# Fitting a minibinder to a DUF4440 domain-containing protein

An aspartate stands out among the aromatic and aliphatic side chains lining this site on the target, a DUF4440 domain-containing protein. All structures and binding outcomes here come from a model's predictions, and none has been measured experimentally.

Target sequence: MAGYWRSDSLRFVSTQGITYGWQATLDRYRQRYPDAASRGTLRFEIVSTELLSDDSAFLVGRFFLTRPEKGDADGYFTLLWRKIDGAWVIVVDHTG

Starting binder, 82 residues: SKRRIIEEMRRVVREALAELPELERQFLELIDKLEARITAESSILFRAYVAQLGYIMPEHEEAAETLDELFQRLVAEEEREQ

Backbone model:
Amino acid sequence: MAGYWRSDSLRFVSTQGITYGWQATLDRYRQRYPDAASRGTLRFEIVSTELLSDDSAFLVGRFFLTRPEKGDADGYFTLLWRKIDGAWVIVVDHTG
Amino acid sequence: SKRRIIEEMRRVVREALAELPELERQFLELIDKLEARITAESSILFRAYVAQLGYIMPEHEEAAETLDELFQRLVAEEEREQ
């Protein structure tokens, strides 16, 4: 899980609910089936990035996914960031 | 060196995202920003794209992890040079 805070305090939010902690989020992440992506498209759009302080930030973005076999999907992601031990990490992810 | 790390990041993007040309272009643009200047904003944007790629397209999780490892090495190299 690239970029996520390795802590019991990590929160991952989606339409399926809230998962607390890095390990539980990893377990949930690994239970997903891959989509057939070889013929699809994906792109992102950044709506805003705000530096709330020297060590906190808030990012809002969108994803746009086309999949010939499963139909199109789009959504938003909001990411709360902290700078911990010199590295920017995601402490809350809400994607949906 | 930072240059070598940047070149490897570009190589991974081109190889892993060849079938997603819009996303490939977006990642290459972010790598260009990192090469020009590593800031809080460019770091957060790159890591956001990496995290979301791995989440949205599980078949690219390995590439996302590789890119994040290279990013972390790039930041560490930048800090050593300052």

That aspartate, target D93, lies on a strand facing the binder's helix 3. Each variant is made from the running best and compared with it. Mutations are always in the binder, and target residues are marked as such.

## Helix 2 and the strand-facing side of helix 3

Q: What does E22G do in helix 2?

A: It is predicted to leave binding about the same, so the starting design stays. Glutamate rests against target R43, while glycine has no steady partner, suggesting that this contact is dispensable.

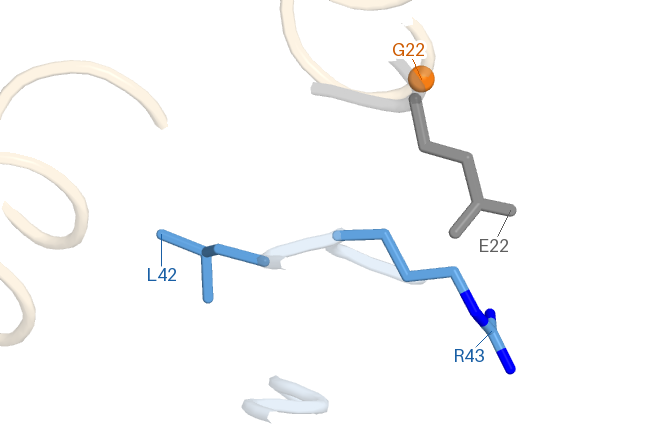
E22G beside target L42 and R43, with the old side chain gray, the new residue orange and target residues blue. Here and below, any dashes link polar atoms that lie close in one sampled model; the text goes by what most predictions agree on, which may be fewer bonds.

Q: How does A48T in helix 3 fare?

A: It is predicted to boost binding and is carried forward. Alanine touches only target L59, whereas threonine also reaches target F77 and L79. The branched side chain may fill this hydrophobic patch better, although binder I44 loses its contact with target L59.

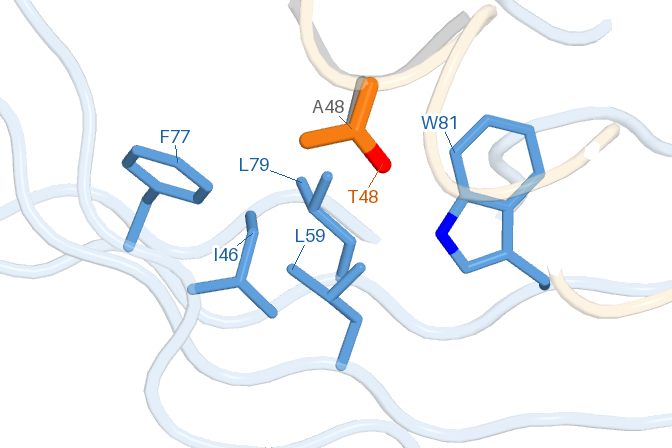
A48T among target L59, F77, L79 and W81.

Q: What follows from combining L20Q in a loop with I44Q and V50E in helix 3?

A: The variant is far less likely to bind, by the model, and is dropped. Beforehand, L20 meets target T41, I44 lies against target W81 and W88, and V50 grazes target A2. Afterwards, the binder cannot be placed reliably. Making hydrophobic residues polar may disrupt the interface or the fold, but no single mutation can be blamed.

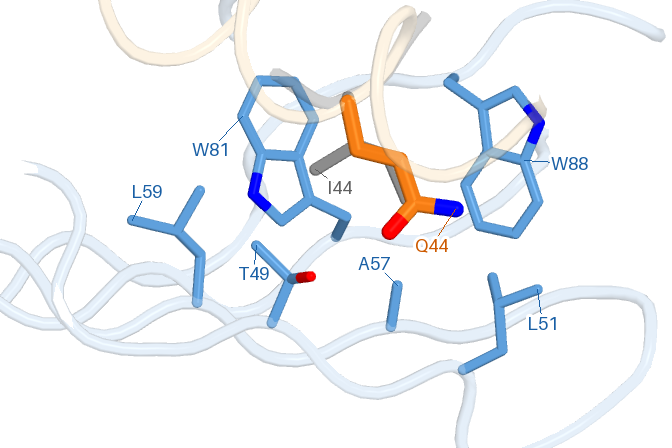
I44Q with target L59, W81 and W88.

## The polar patch and its neighbours

Q: What happens with Q52K and Y55S in helix 3, plus D68Y in helix 4?

A: Together they are predicted to stabilize the complex, and all three are kept. Like glutamine, K52 lies against target F44 and F77, but it replaces a hydrogen bond to target D93 with a salt bridge and hydrogen-bonds to target Y29 and T95. S55 trades target F12 for Y4, still touches target Y29, and makes a backbone hydrogen bond to target R30. Y68 extends the contact with target A2 to G3. Charge pairing, reduced crowding and broader packing could each contribute.

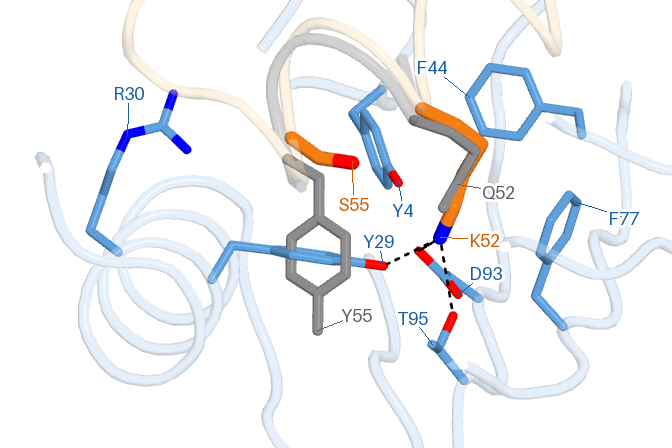
Q52K and Y55S with target Y4, Y29, F44, F77, D93 and T95.

Q: How does I56V, at the end of helix 3, compare?

A: It is expected to hurt, so isoleucine stays. I56 reaches target Y33, F63 and L65, while valine meets target Y33 and L42. The shorter side chain probably leaves this nonpolar pocket underfilled.

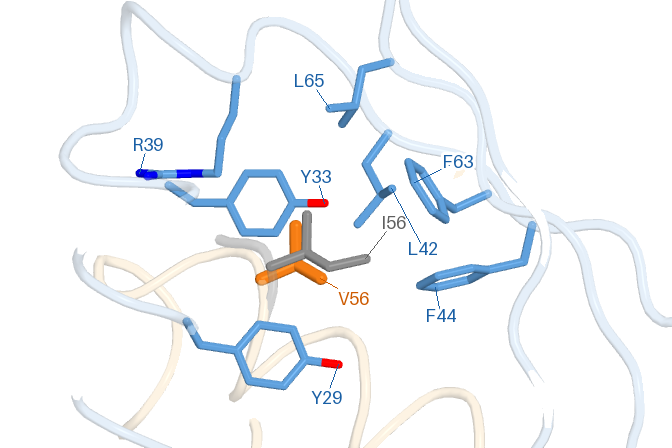
I56V among target Y33, L42, F63 and L65.

Q: What is the effect of K52H?

A: It is predicted to diminish binding and is set aside. Histidine hydrogen-bonds to target Y4, Y29 and D93 and touches target F44, F77 and L79, but lacks lysine's salt bridge and its bond to target T95. A rigid ring may suit this space less well than a flexible chain.

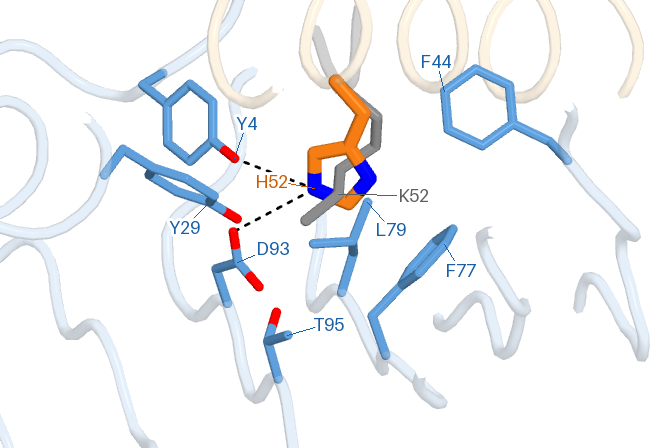
K52H with target Y4, Y29, F77 and D93.

Q: Where does S55Q leave the design?

A: The variant is inferior by the score, and serine remains. Glutamine keeps serine's packing with target Y4 and Y29 and hydrogen-bonds to both, but the backbone bonds from binder positions 54 and 55 to target R30 disappear. Accommodating the longer side chain may shift the helix end.

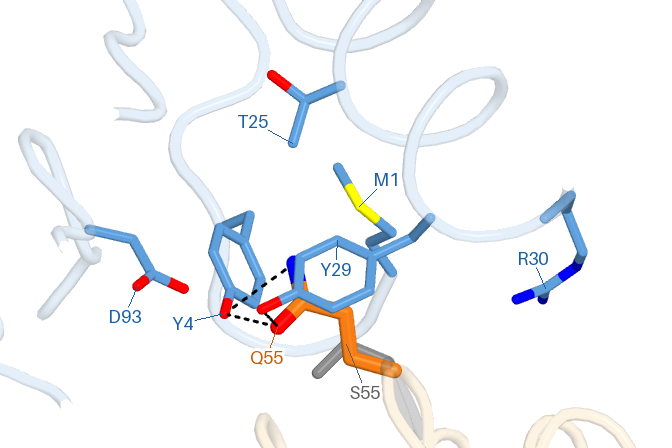
S55Q beside target Y4, Y29 and R30.

## Along helix 3

Q: What does R47G do?

A: It is expected to help and joins the running best. Arginine lies across target W81 and W88, while glycine only brushes W81. Elsewhere, binder A40, I44 and K52 gain contacts with target W88, L59 and L79, respectively, as helix 2 loses some with target R43 and F44. Removing bulk may let helix 3 settle closer.

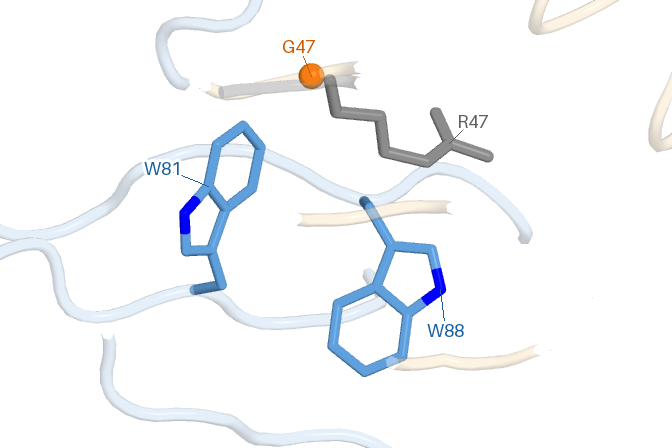
R47G next to target W81 and W88.

Q: And what does G54R do?

A: It is predicted to destabilize the complex greatly, so glycine stays. G54 has no steady partner, whereas arginine touches target M1 and brings its positive charge near target R30. Binder I44 also loses target T49, A57 and L59, suggesting that bulk or repulsion displaces the helix.

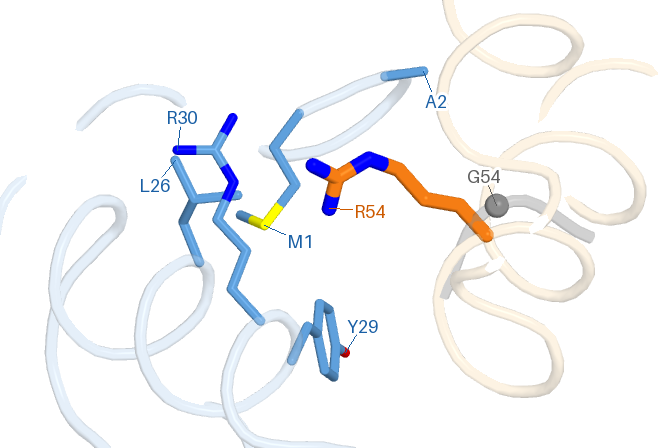
G54R near target M1 and R30.

Q: What happens when T48A restores the original alanine?

A: Predicted binding hardly changes, and T48 is retained. Alanine keeps target L59 but gives up target F77, L79 and a hydrogen bond to target W81. These contacts do not explain the tie, though the intervening mutations may have made threonine less important.

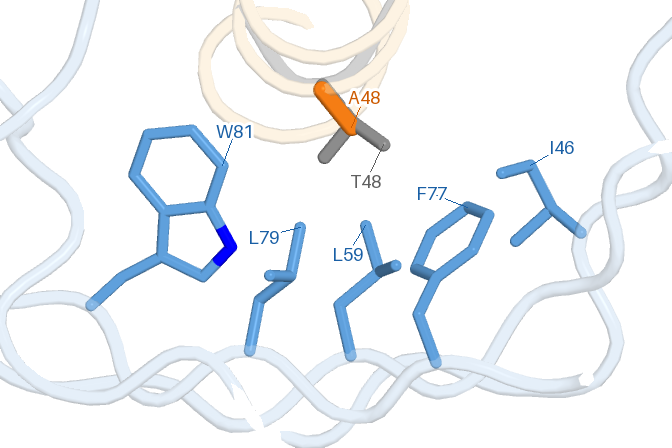
T48A among target L59, F77, L79 and W81.

Q: How does L53G fare?

A: This variant is less likely to bind, by the model, and is discarded. Both residues only skim target L42 and F44. However, binder I56 loses target F63 and L65, and binder L23 loses target L42. Leucine may brace these neighbours, while glycine tends to loosen a helix.

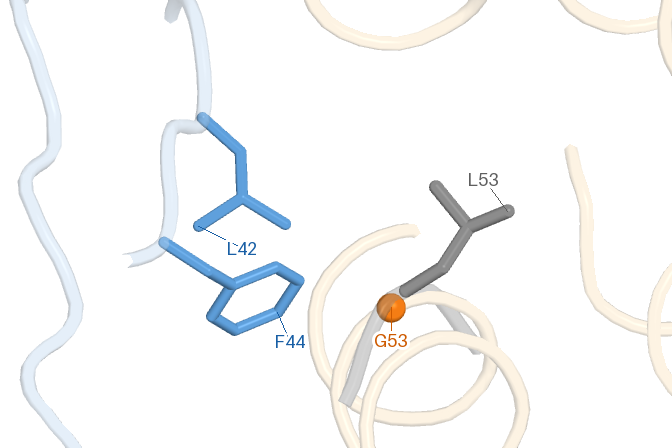
L53G beside target L42 and F44.

Q: What comes of G54K?

A: It is predicted to diminish binding sharply and is not kept. Lysine adds a contact with target M1 that glycine lacks, and binder I44 again loses target T49, A57 and L59. This position seems unable to accommodate a long, positive side chain, although size and charge are not tested separately.

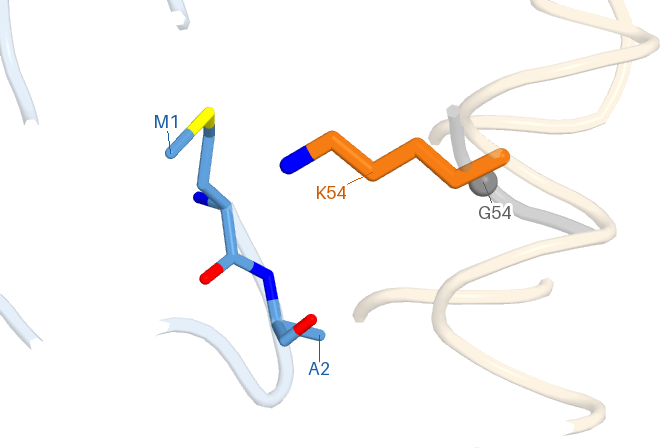
G54K near target M1 and A2.

Q: How does K52R compare?

A: The two designs are about level by the score, so lysine stays. Arginine preserves the salt bridge to target D93, the packing with target F44 and F77, and the hydrogen bond to target Y29, while bonding to target Y4 instead of T95. Another long, flexible cation apparently serves as well.

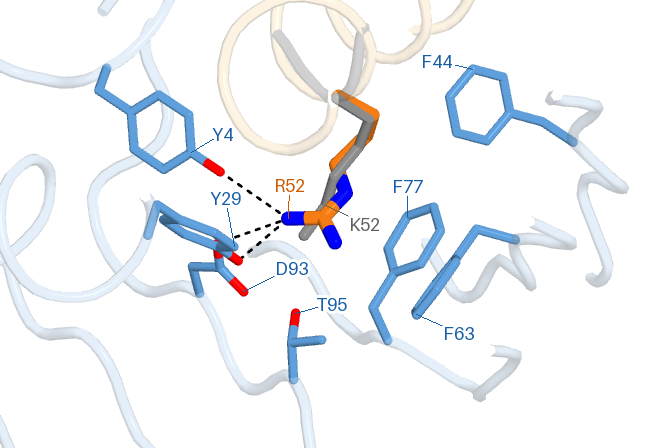
K52R with target Y4, Y29, F44, F77 and D93.

Q: What is the result of Y49L?

A: It is expected neither to help nor to hurt, and tyrosine remains. Y49 covers target F44 and I46, while leucine meets only F44. A smaller hydrophobic contact seems sufficient here.

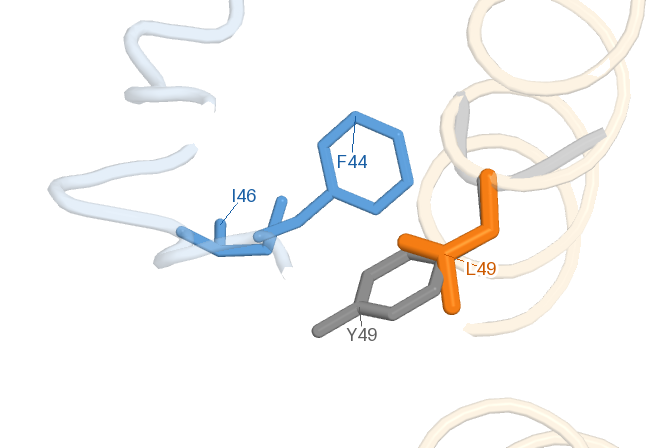
Y49L beside target F44 and I46.

## The centre and the surrounding loops

Q: What happens when K52F accompanies E61H and Q72F in helix 4?

A: The combination is predicted to destabilize the complex and is dropped. F52 retains packing with target F44, F77 and L79 but none of lysine's polar bonds. H61 gives up glutamate's salt bridge to target R30, and position 72 touches target A87 either way. A stiff ring at 52 or the lost charge pairing could be responsible, but their effects cannot be separated.

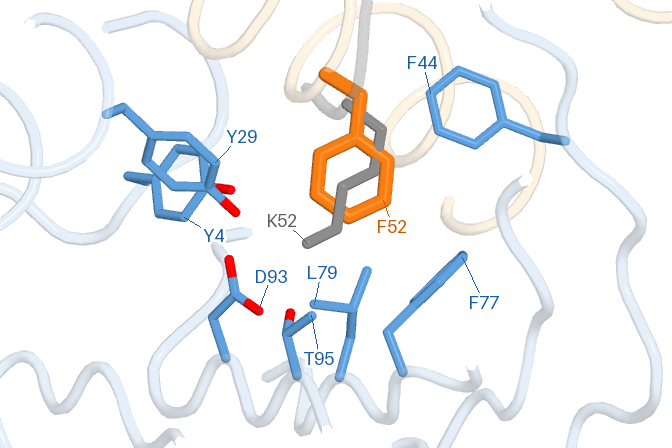
K52F among target F44, F77, L79 and D93.

Q: What does the loop mutation L20M do?

A: Binding is predicted to stay much the same, so leucine is kept. Methionine adds target L42 to the existing contact with target T41. Meanwhile, binder L23 loses target L42 and binder Q26 loses its bond to the backbone of target F44, perhaps cancelling any gain.

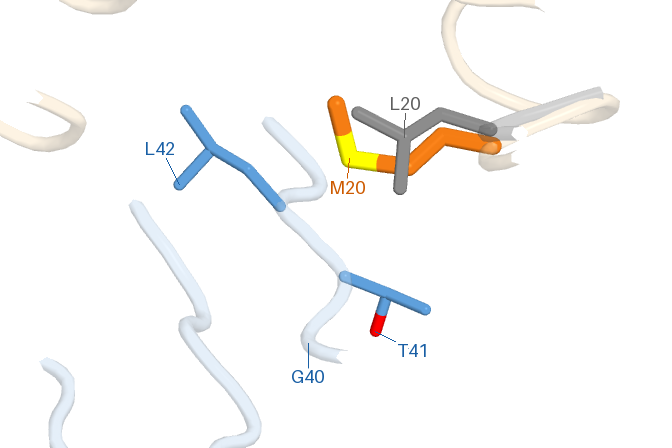
L20M beside target G40, T41 and L42.

Q: How do S43T and S55E in helix 3 fare with the loop mutation E59F?

A: They are expected to hurt badly, and none is kept. Position 43 still touches target W88. E55 keeps target Y29, adding target F12 and a backbone hydrogen bond to target R32. F59 rests on target A37, losing glutamate's bond to that residue's backbone and its contact with target A36. Binder I44 loses target T49, A57 and L59, hinting at a helix shift that cannot be assigned to one mutation.

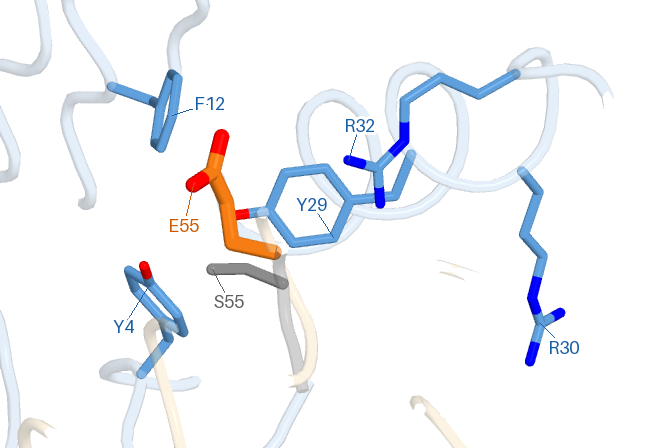
S55E with target F12, Y29 and R32.

Q: What is the effect of K52M?

A: The variant is about as likely to bind, by the model, and lysine remains. Methionine keeps target F44 and F77 but loses target L79, the hydrogen bonds and the salt bridge to target D93. This suggests that flexible packing matters more here than charge.

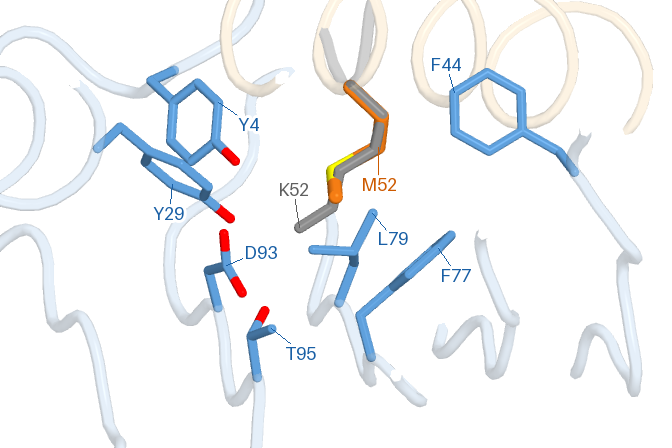
K52M with target F44, F77, D93 and T95.

## The whole interface

The overall best design carries R47G, A48T, Q52K, Y55S and D68Y. It is far superior to the start by the score, and its interface is predicted with confidence.

Final sequence: SKRRIIEEMRRVVREALAELPELERQFLELIDKLEARITAESSILFGTYVAKLGSIMPEHEEAAETLYELFQRLVAEEEREQ

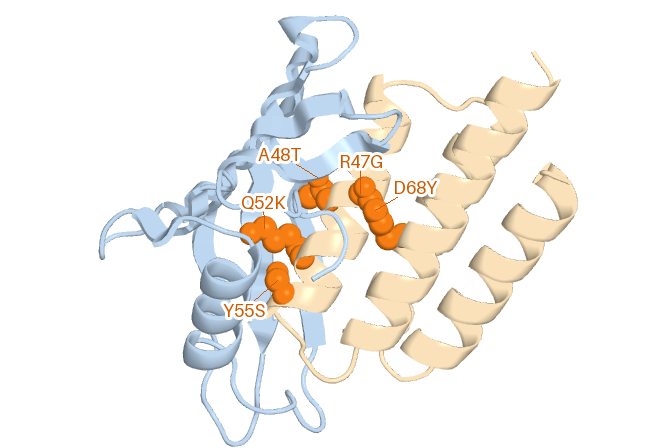
The final complex, with the target pale blue, the binder pale orange and side chains that differ from the start as orange spheres.

The predictions favor a binder whose helix 3 sits closely against the target's hydrophobic strands. At one end, I44 meets target T49, A57, L59, W81 and W88. At the other, I56 reaches target F63 and L65, which valine misses. Between them, position 52 suits a long, flexible side chain against target F44 and F77: lysine and arginine also pair with target D93, but methionine does about as well. Threonine at 48 helps in one background, and position 49 accepts tyrosine or leucine.

Around this core, the predictions favor glycine at 47 and 54, serine over glutamine at 55, and a supporting leucine at 53. Y68 belongs to a favorable combination but is untested alone. They disfavor long, positive residues at 54, histidine and possibly other rings at 52, and making positions 20, 44 and 50 polar together.